Interviewer: What surface does this nanobody cover on its target, a bacterial FMN-binding domain-containing protein?

Designer: It lies across several strands, their adjoining loops and part of a helix, where acidic side chains mix with small polar and hydrophobic ones.

Interviewer: The target sequence is: MESRYQDGAYSADGWYGSLPSSIGVELTLEDDVITDVGVTTHATDPTSLDYQQRFADAVPEVVIGRPIDEVRVSELAGSSGTPDGFNDALDRIKNEASR

The starting nanobody is: EVQLVESGGGLVQPGGSLRLSCAASGFIFRHYIMSWVRQAPGKGLEWIGRILNPDHIKYNPSLKSLVTISRDNSKNTLYLQMNSLRAEDTATYYCARNRKRTGRGRYSDLGALDYWGQGTTVTVSS

Predicted complex (target, then binder):
């Protein structure tokens, strides 16, 4: 039986907060597993940028090798609301990649 | 700098078994898919399989009954277990790292490899 998601590379912005804030998320899928991930910071103020950068540095360790349907990132590296943005981007990518 | 060093090759009798190792350095090993490839004398490259983790392993269908790929991330080491070896399994065996971030679509099993070891030679002979 085929996987739920098409293999390939995907990107989406993820949104969070009341402004809102965003990050860019890129990832690759193979057989529904995240095989690579990257996060691009979008913030311009120093405090938000620091939170986004902390998240970007930490997230590969916790998502690479995991089925995308099992990933939901909560607090990571003191990165404030950034995990909500990441999870939003994952939802967008799952919608795009769905068979 | 990325380095991959294979070991464990040698002479083995038909029907025998052999385990190859590949020591990796210069990158975060556990973040990368790793592959085994072989080349028989006078032949082209043949992809054997790849592994990210125990639940994400893919094999060349024609070889999967012969081989088992595993890895130990705490030792930065990739393994190839080969059983029931035949003369046609005589080859140089290479460890290779899969590149990150392909473009759209899937990359070929061999085309995805960015760094290669020097290889270790396995000879299956009486």

How should we read the comparisons?

Designer: Every structure and binding outcome here is a computer prediction, with nothing measured. Each variant is made from the baseline, the best design so far, and compared with it. Substitutions are always in the binder, and numbering is sequential along each chain, with no antibody scheme.

Interviewer: Take tyrosine in place of His56 and isoleucine in place of Thr102. In CDR2, His56 hydrogen-bonds to target Glu30 and touches Val33; in CDR3, Thr102 grazes target Ala9. Does the binder attach better?

Designer: No, it is predicted to attach less well. Tyr56 keeps those contacts and adds target Thr35, while Ile102 meets target Glu26 and Asp36. These contacts don't explain the decline.

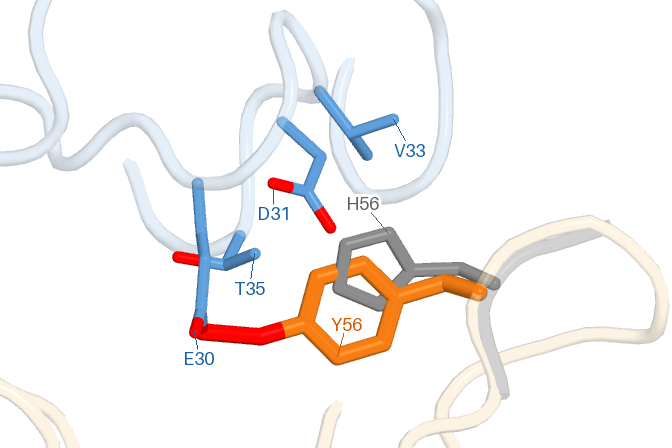
Tyrosine in place of His56 near target Glu30, Val33 and Thr35, with the old side chain gray, the new one orange and target residues blue. These views use one predicted model apiece and draw its polar contacts as dashes; a bond that most other predictions lack is treated as absent in the text.

Interviewer: What would you expect from tyrosine in place of His31 and serine in place of Lys100? In CDR1, His31 hydrogen-bonds to target Glu61 and touches Ile64; in CDR3, Lys100 forms a salt bridge with target Asp36.

Designer: Expect much weaker binding. No reliable bound arrangement emerges. Serine cannot replace lysine's charge, a plausible cause, though either substitution could contribute.

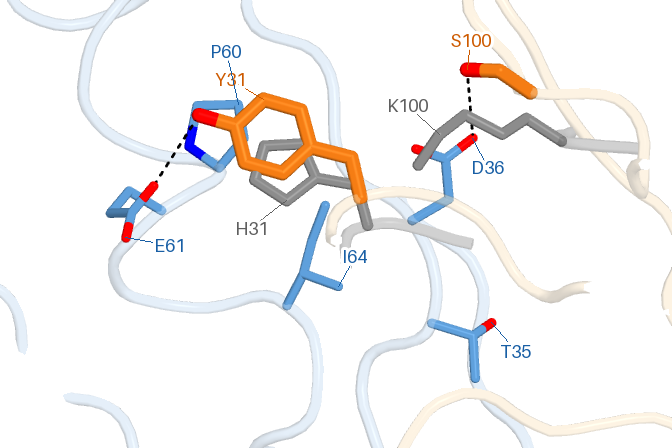
Tyrosine in place of His31 and serine in place of Lys100, near target Asp36, Glu61 and Ile64.

Interviewer: Consider phenylalanine in place of His31, the partner of target Glu61, and asparagine in place of CDR3's Arg106, which pairs with target Asp7. Is affinity intact?

Designer: No, predicted affinity drops sharply, and the binder's placement becomes uncertain. Phenylalanine cannot make histidine's hydrogen bond and asparagine is uncharged, so either loss may matter.

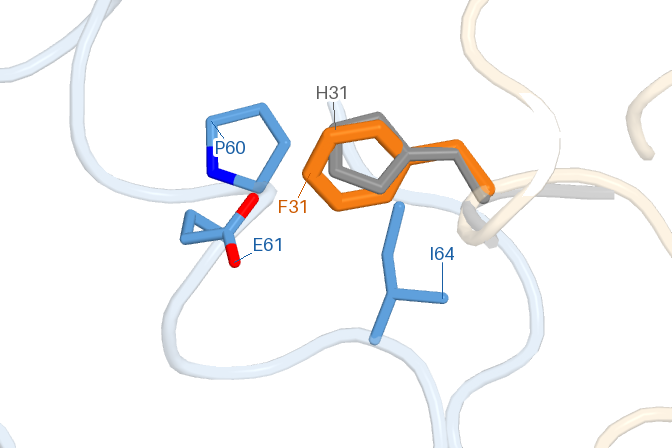
Phenylalanine in place of His31, near target Pro60, Glu61 and Ile64.

Interviewer: Does attachment improve with glycine in place of Lys100, which pairs with target Asp36, and serine in place of CDR3's Gly103, which brushes target Ala9?

Designer: No, modelled attachment is far poorer, with no dependable structure to inspect. Losing the charge beside target Asp36 is again a suspect, as is altered loop flexibility.

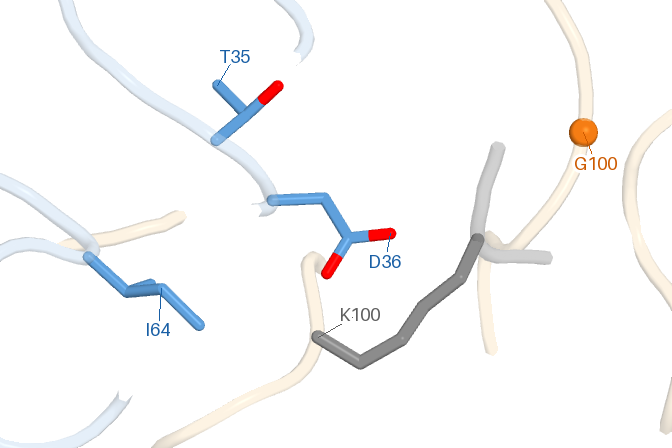
Glycine in place of Lys100, near target Thr35, Asp36 and Ile64.

Interviewer: What should we expect from tyrosine in place of His31 and asparagine in place of Lys100, changing the partners of target Glu61 and Asp36?

Designer: Expect far weaker binding, with no convincing fit. Asparagine is polar but shorter than lysine and neutral, suggesting that polarity alone may not satisfy target Asp36.

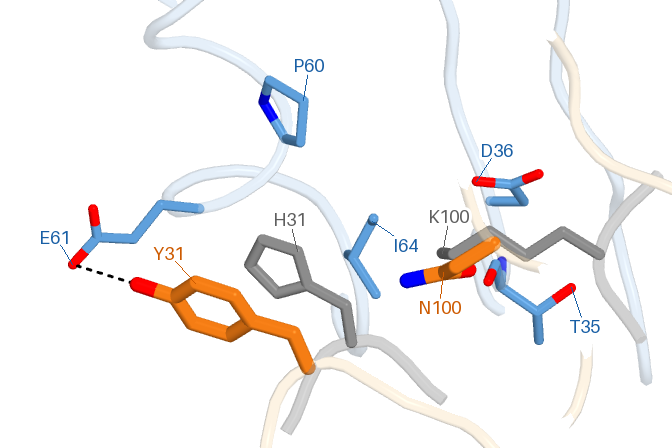
Tyrosine in place of His31 and asparagine in place of Lys100, near target Asp36, Glu61 and Ile64.

Interviewer: Does affinity hold with tyrosine in place of both His31 and His56, which hydrogen-bond to target Glu61 and Glu30 respectively?

Designer: No, computed affinity drops. Both hydrogen bonds persist, Tyr31 adds target Pro60 and Tyr56 adds target Thr35, so the cause is unclear. Still, Tyr31 fares less badly here, with Lys100 present, which suggests that losing the lysine contributes to those larger declines.

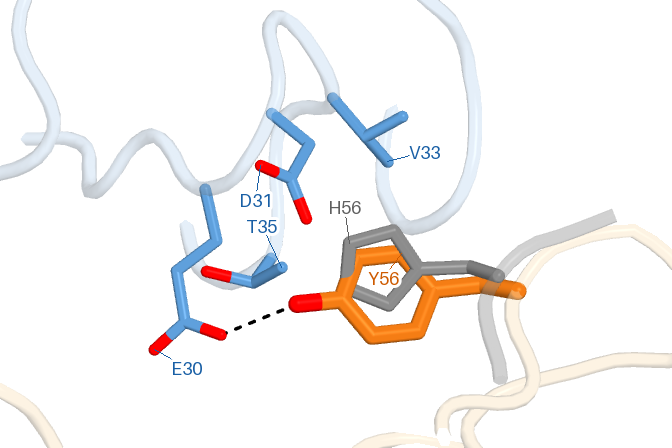
Tyrosine in place of His56, near target Glu30, Val33 and Thr35.

Interviewer: In CDR2, take leucine in place of Arg50 and valine in place of Leu52. Arg50 forms a salt bridge with target Glu30; Leu52 rests against target Thr35, Ile64 and Gly65. Is attachment better?

Designer: No, it is predicted to be much worse, and the binder has no clear position. Lost charge pairing and shorter hydrophobic reach could both contribute. The starting design remains the baseline.

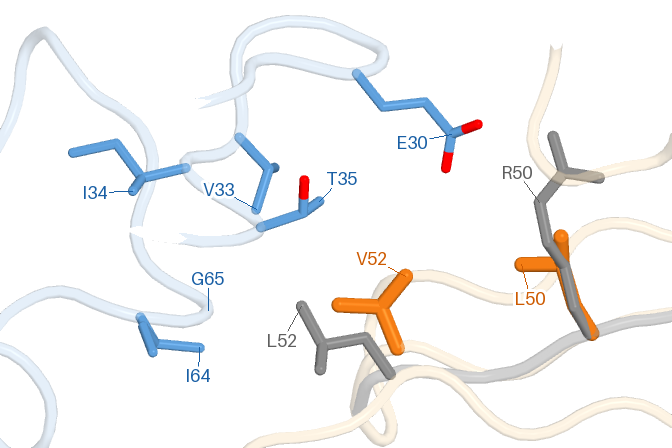
Leucine in place of Arg50 and valine in place of Leu52, near target Glu30, Thr35 and Ile64.

Interviewer: What would you expect from arginine in place of Tyr32, a CDR1 residue without stable target contact, and tyrosine in place of Arg50, the partner of target Glu30?

Designer: Expect stronger binding; this variant becomes the baseline. Tyr50 hydrogen-bonds to target Glu30, and binder Tyr107 now engages target Glu30 and Thr35. Meanwhile, the binder loses His56's hydrogen bond, Lys100's salt bridge and Leu52's contact with target Ile64, so that salt bridge is not indispensable. Arg32 has no lasting contact either. Its charge may suit the acidic surface, but the two effects cannot be separated.

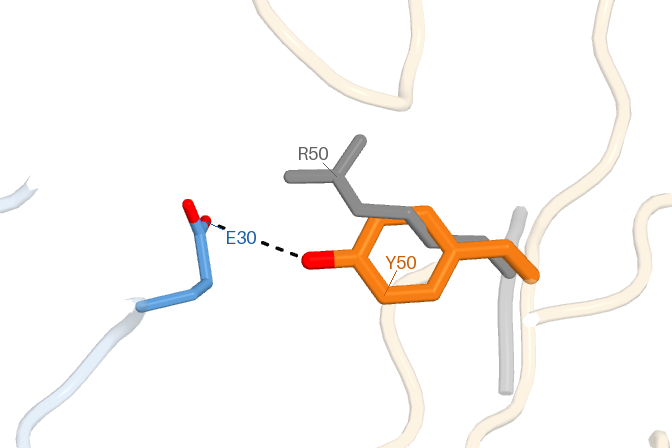
Tyrosine in place of Arg50, beside target Glu30.

Interviewer: Now take arginine in place of Tyr50, which hydrogen-bonds to target Glu30, and arginine in place of Lys100, which now just leans on target Asp36. Is affinity unchanged?

Designer: No, predicted affinity increases, and both substitutions join Arg32 in the baseline. The salt bridges to target Glu30 and Asp36 return, as does binder His56's hydrogen bond, while binder Tyr107 loses its contacts. Arginine's broad charged group probably suits these carboxylates, though neither substitution earns sole credit.

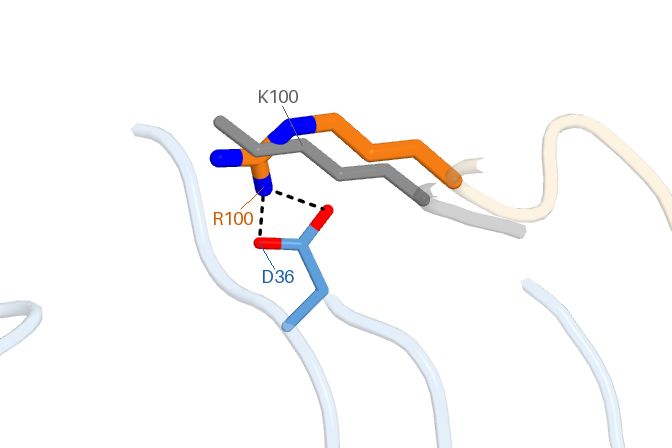
Arginine in place of Lys100, beside target Asp36.

Interviewer: Does it attach better with threonine in place of His31 and tyrosine in place of His56? His31 currently contacts target Pro60, Glu61 and Ile64; His56 contacts target Glu30 and Val33.

Designer: No, computed attachment is far weaker. Thr31 keeps only target Ile64, while Tyr56 again adds target Thr35. Threonine may be too short to reach the helix and its hydrogen bond.

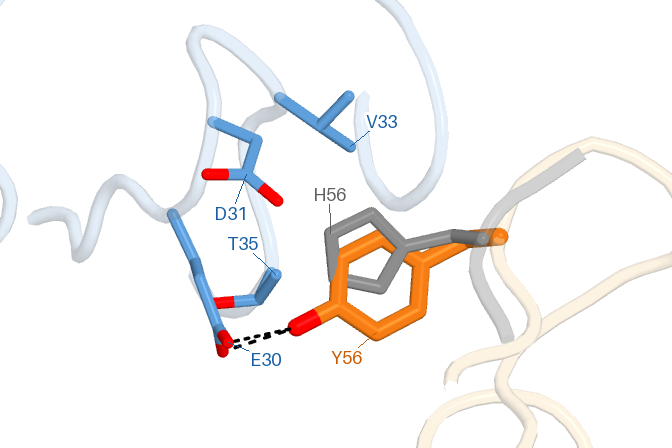
Tyrosine in place of His56, near target Glu30, Val33 and Thr35.

Interviewer: What about serine in place of both Arg104 and Arg106 in CDR3? Arg104 hydrogen-bonds to the target's Ala9 backbone, touches its Tyr10 and pairs with its Glu96; Arg106 now has no consistent partner.

Designer: Expect roughly unchanged binding, so the baseline stays. Neither serine holds a target contact, suggesting that Arg104's interactions bring little net benefit, perhaps because exposed charges are equally well served by water.

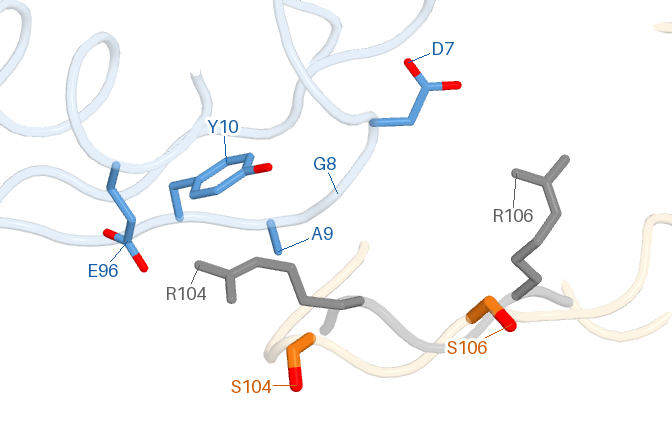
Serine in place of Arg104 and Arg106, near target Asp7, Ala9, Tyr10 and Glu96.

Interviewer: Is affinity preserved with tyrosine in place of Ile33 and glycine in place of Arg101? In CDR1, Ile33 sits against target Thr35; in CDR3, Arg101 lies on target Gly8 and Thr28.

Designer: No, predicted affinity falls steeply, leaving no trustworthy arrangement. The larger ring might crowd target Thr35, while glycine removes a side chain and may loosen the loop.

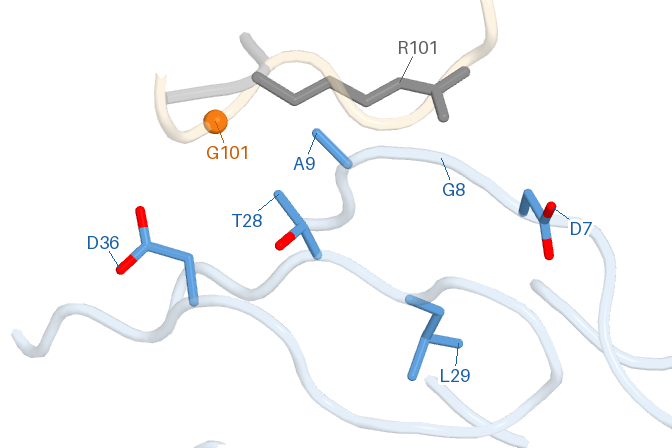
Glycine in place of Arg101, near target Gly8, Thr28 and Asp36.

Interviewer: Take phenylalanine in place of Gly103 and alanine in place of Arg104. Both old residues hydrogen-bond to the target's Ala9 backbone, and Arg104 also meets target Tyr10 and Glu96. Does attachment improve?

Designer: Yes, the binder is predicted to attach better, making this the baseline. Phe103 lies against target Asp7, Gly8 and Glu30, while Ala104 has no stable partner. Binder Arg101 gains a salt bridge to target Glu26 and a backbone hydrogen bond to Asp36, and binder Asn53 loses its hydrogen bond to target Gly65. The ring plausibly covers surface left open by tiny target Gly8, although alanine may also help the loop settle.

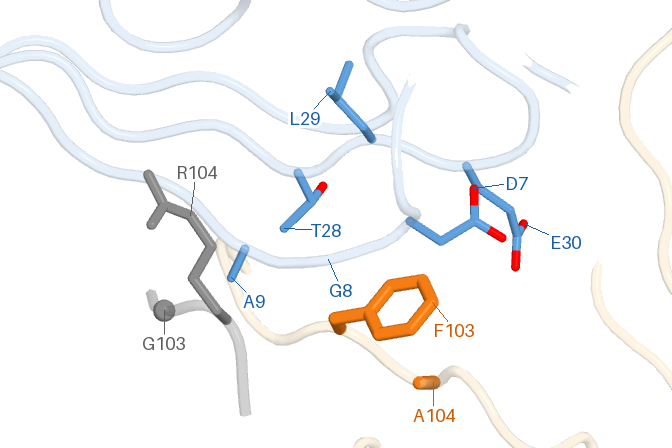
Phenylalanine in place of Gly103 and alanine in place of Arg104, near target Asp7, Gly8, Ala9 and Glu30.

Interviewer: What would you expect from methionine in place of Arg50, which pairs with target Glu30, and isoleucine in place of Leu52, which touches target Thr35 and Ile64?

Designer: Expect much weaker binding, without a well-defined complex. Methionine, like leucine, cannot offer target Glu30 the hydrogen bond that arginine or tyrosine can. That may be the cause, or isoleucine's branching may fit poorly.

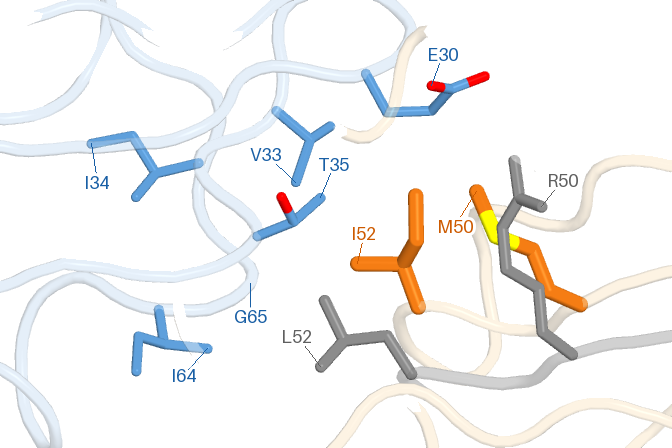
Methionine in place of Arg50 and isoleucine in place of Leu52, near target Glu30, Thr35 and Ile64.

Interviewer: Does affinity stay intact with glutamine in place of Arg50 and asparagine in place of Arg101? These arginines form salt bridges with target Glu30 and Glu26 respectively.

Designer: No, modelled affinity drops greatly. Gln50 only skims target Glu30, and Asn101 scarcely reaches target Thr28 and Asp36. These shorter, neutral side chains probably lack the necessary reach and attraction.

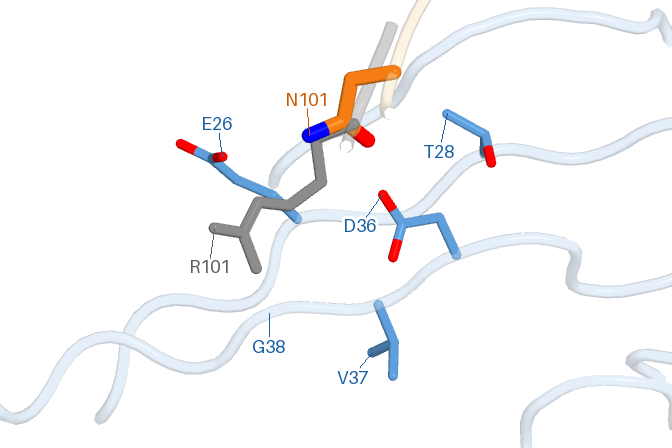
Asparagine in place of Arg101, near target Glu26, Thr28 and Asp36.

Interviewer: Does the binder attach better with histidine in place of CDR2's Asn53, which now grazes target Gly65, and tyrosine in place of His56, which hydrogen-bonds to target Glu30 and touches Thr35?

Designer: No, predicted attachment is far worse. His53 hydrogen-bonds to the target's Gly65 backbone, and Tyr56 keeps the old contacts while adding target Val33. The contacts leave this loss unexplained.

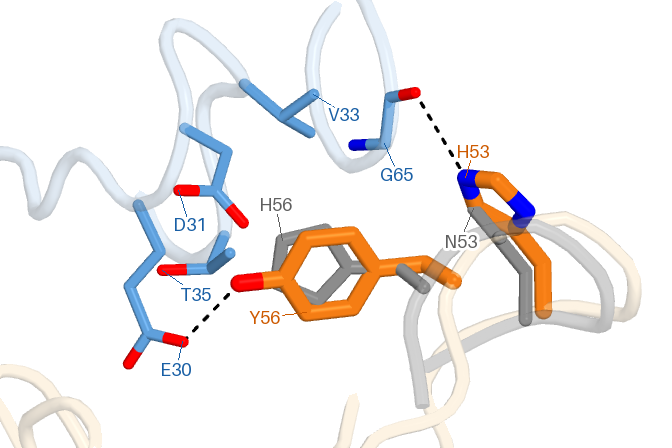
Histidine in place of Asn53 and tyrosine in place of His56, near target Glu30, Val33, Thr35 and Gly65.

Interviewer: Which design ranks highest overall?

Designer: The one with arginine in place of Tyr32 and Lys100, phenylalanine in place of Gly103 and alanine in place of Arg104. Its predicted binding is far better than the starting design's, and its interface is modelled with confidence.

Its sequence is: EVQLVESGGGLVQPGGSLRLSCAASGFIFRHRIMSWVRQAPGKGLEWIGRILNPDHIKYNPSLKSLVTISRDNSKNTLYLQMNSLRAEDTATYYCARNRRRTFAGRYSDLGALDYWGQGTTVTVSS

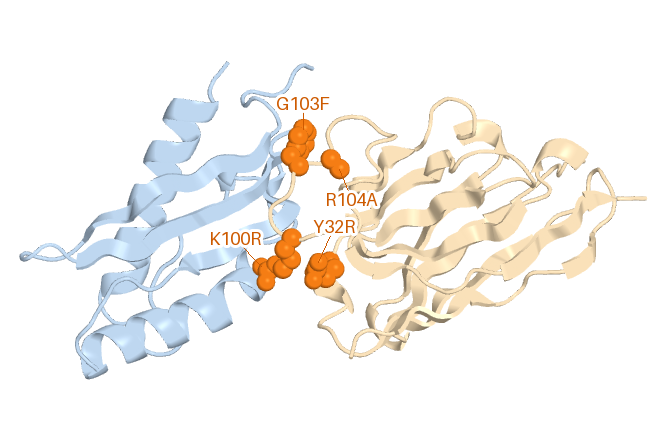
The whole final complex, with the target pale blue, the binder pale orange and side chains that differ from the start as orange spheres.

Interviewer: What does this target want from a binder?

Designer: The predictions favor long, positive side chains facing its acids: binder Arg30, Arg50, Lys58, Arg100 and Arg101 pair with target Glu61, Glu30, Asp31, Asp36 and Glu26 respectively. Hydrogen-bonding tyrosine is also workable at binder position 50, at least alongside Arg32. Binder His31 and His56 supply compact hydrogen-bonding rings, Ile33 and Leu52 cover the patch around target Thr35 and Ile64, and Phe103 puts an aromatic ring by target Gly8. Charge at binder positions 104 and 106 appears dispensable.

Because the substitutions come in pairs, the cautions are inferences. The predictions favor avoiding short neutral residues at binder positions 100 and 101, nonpolar ones at 50, and replacements for His31, Ile33 or Leu52. Every variant with Tyr56 also ranks lower despite its added contact, so touching more of this target does not by itself improve predicted binding.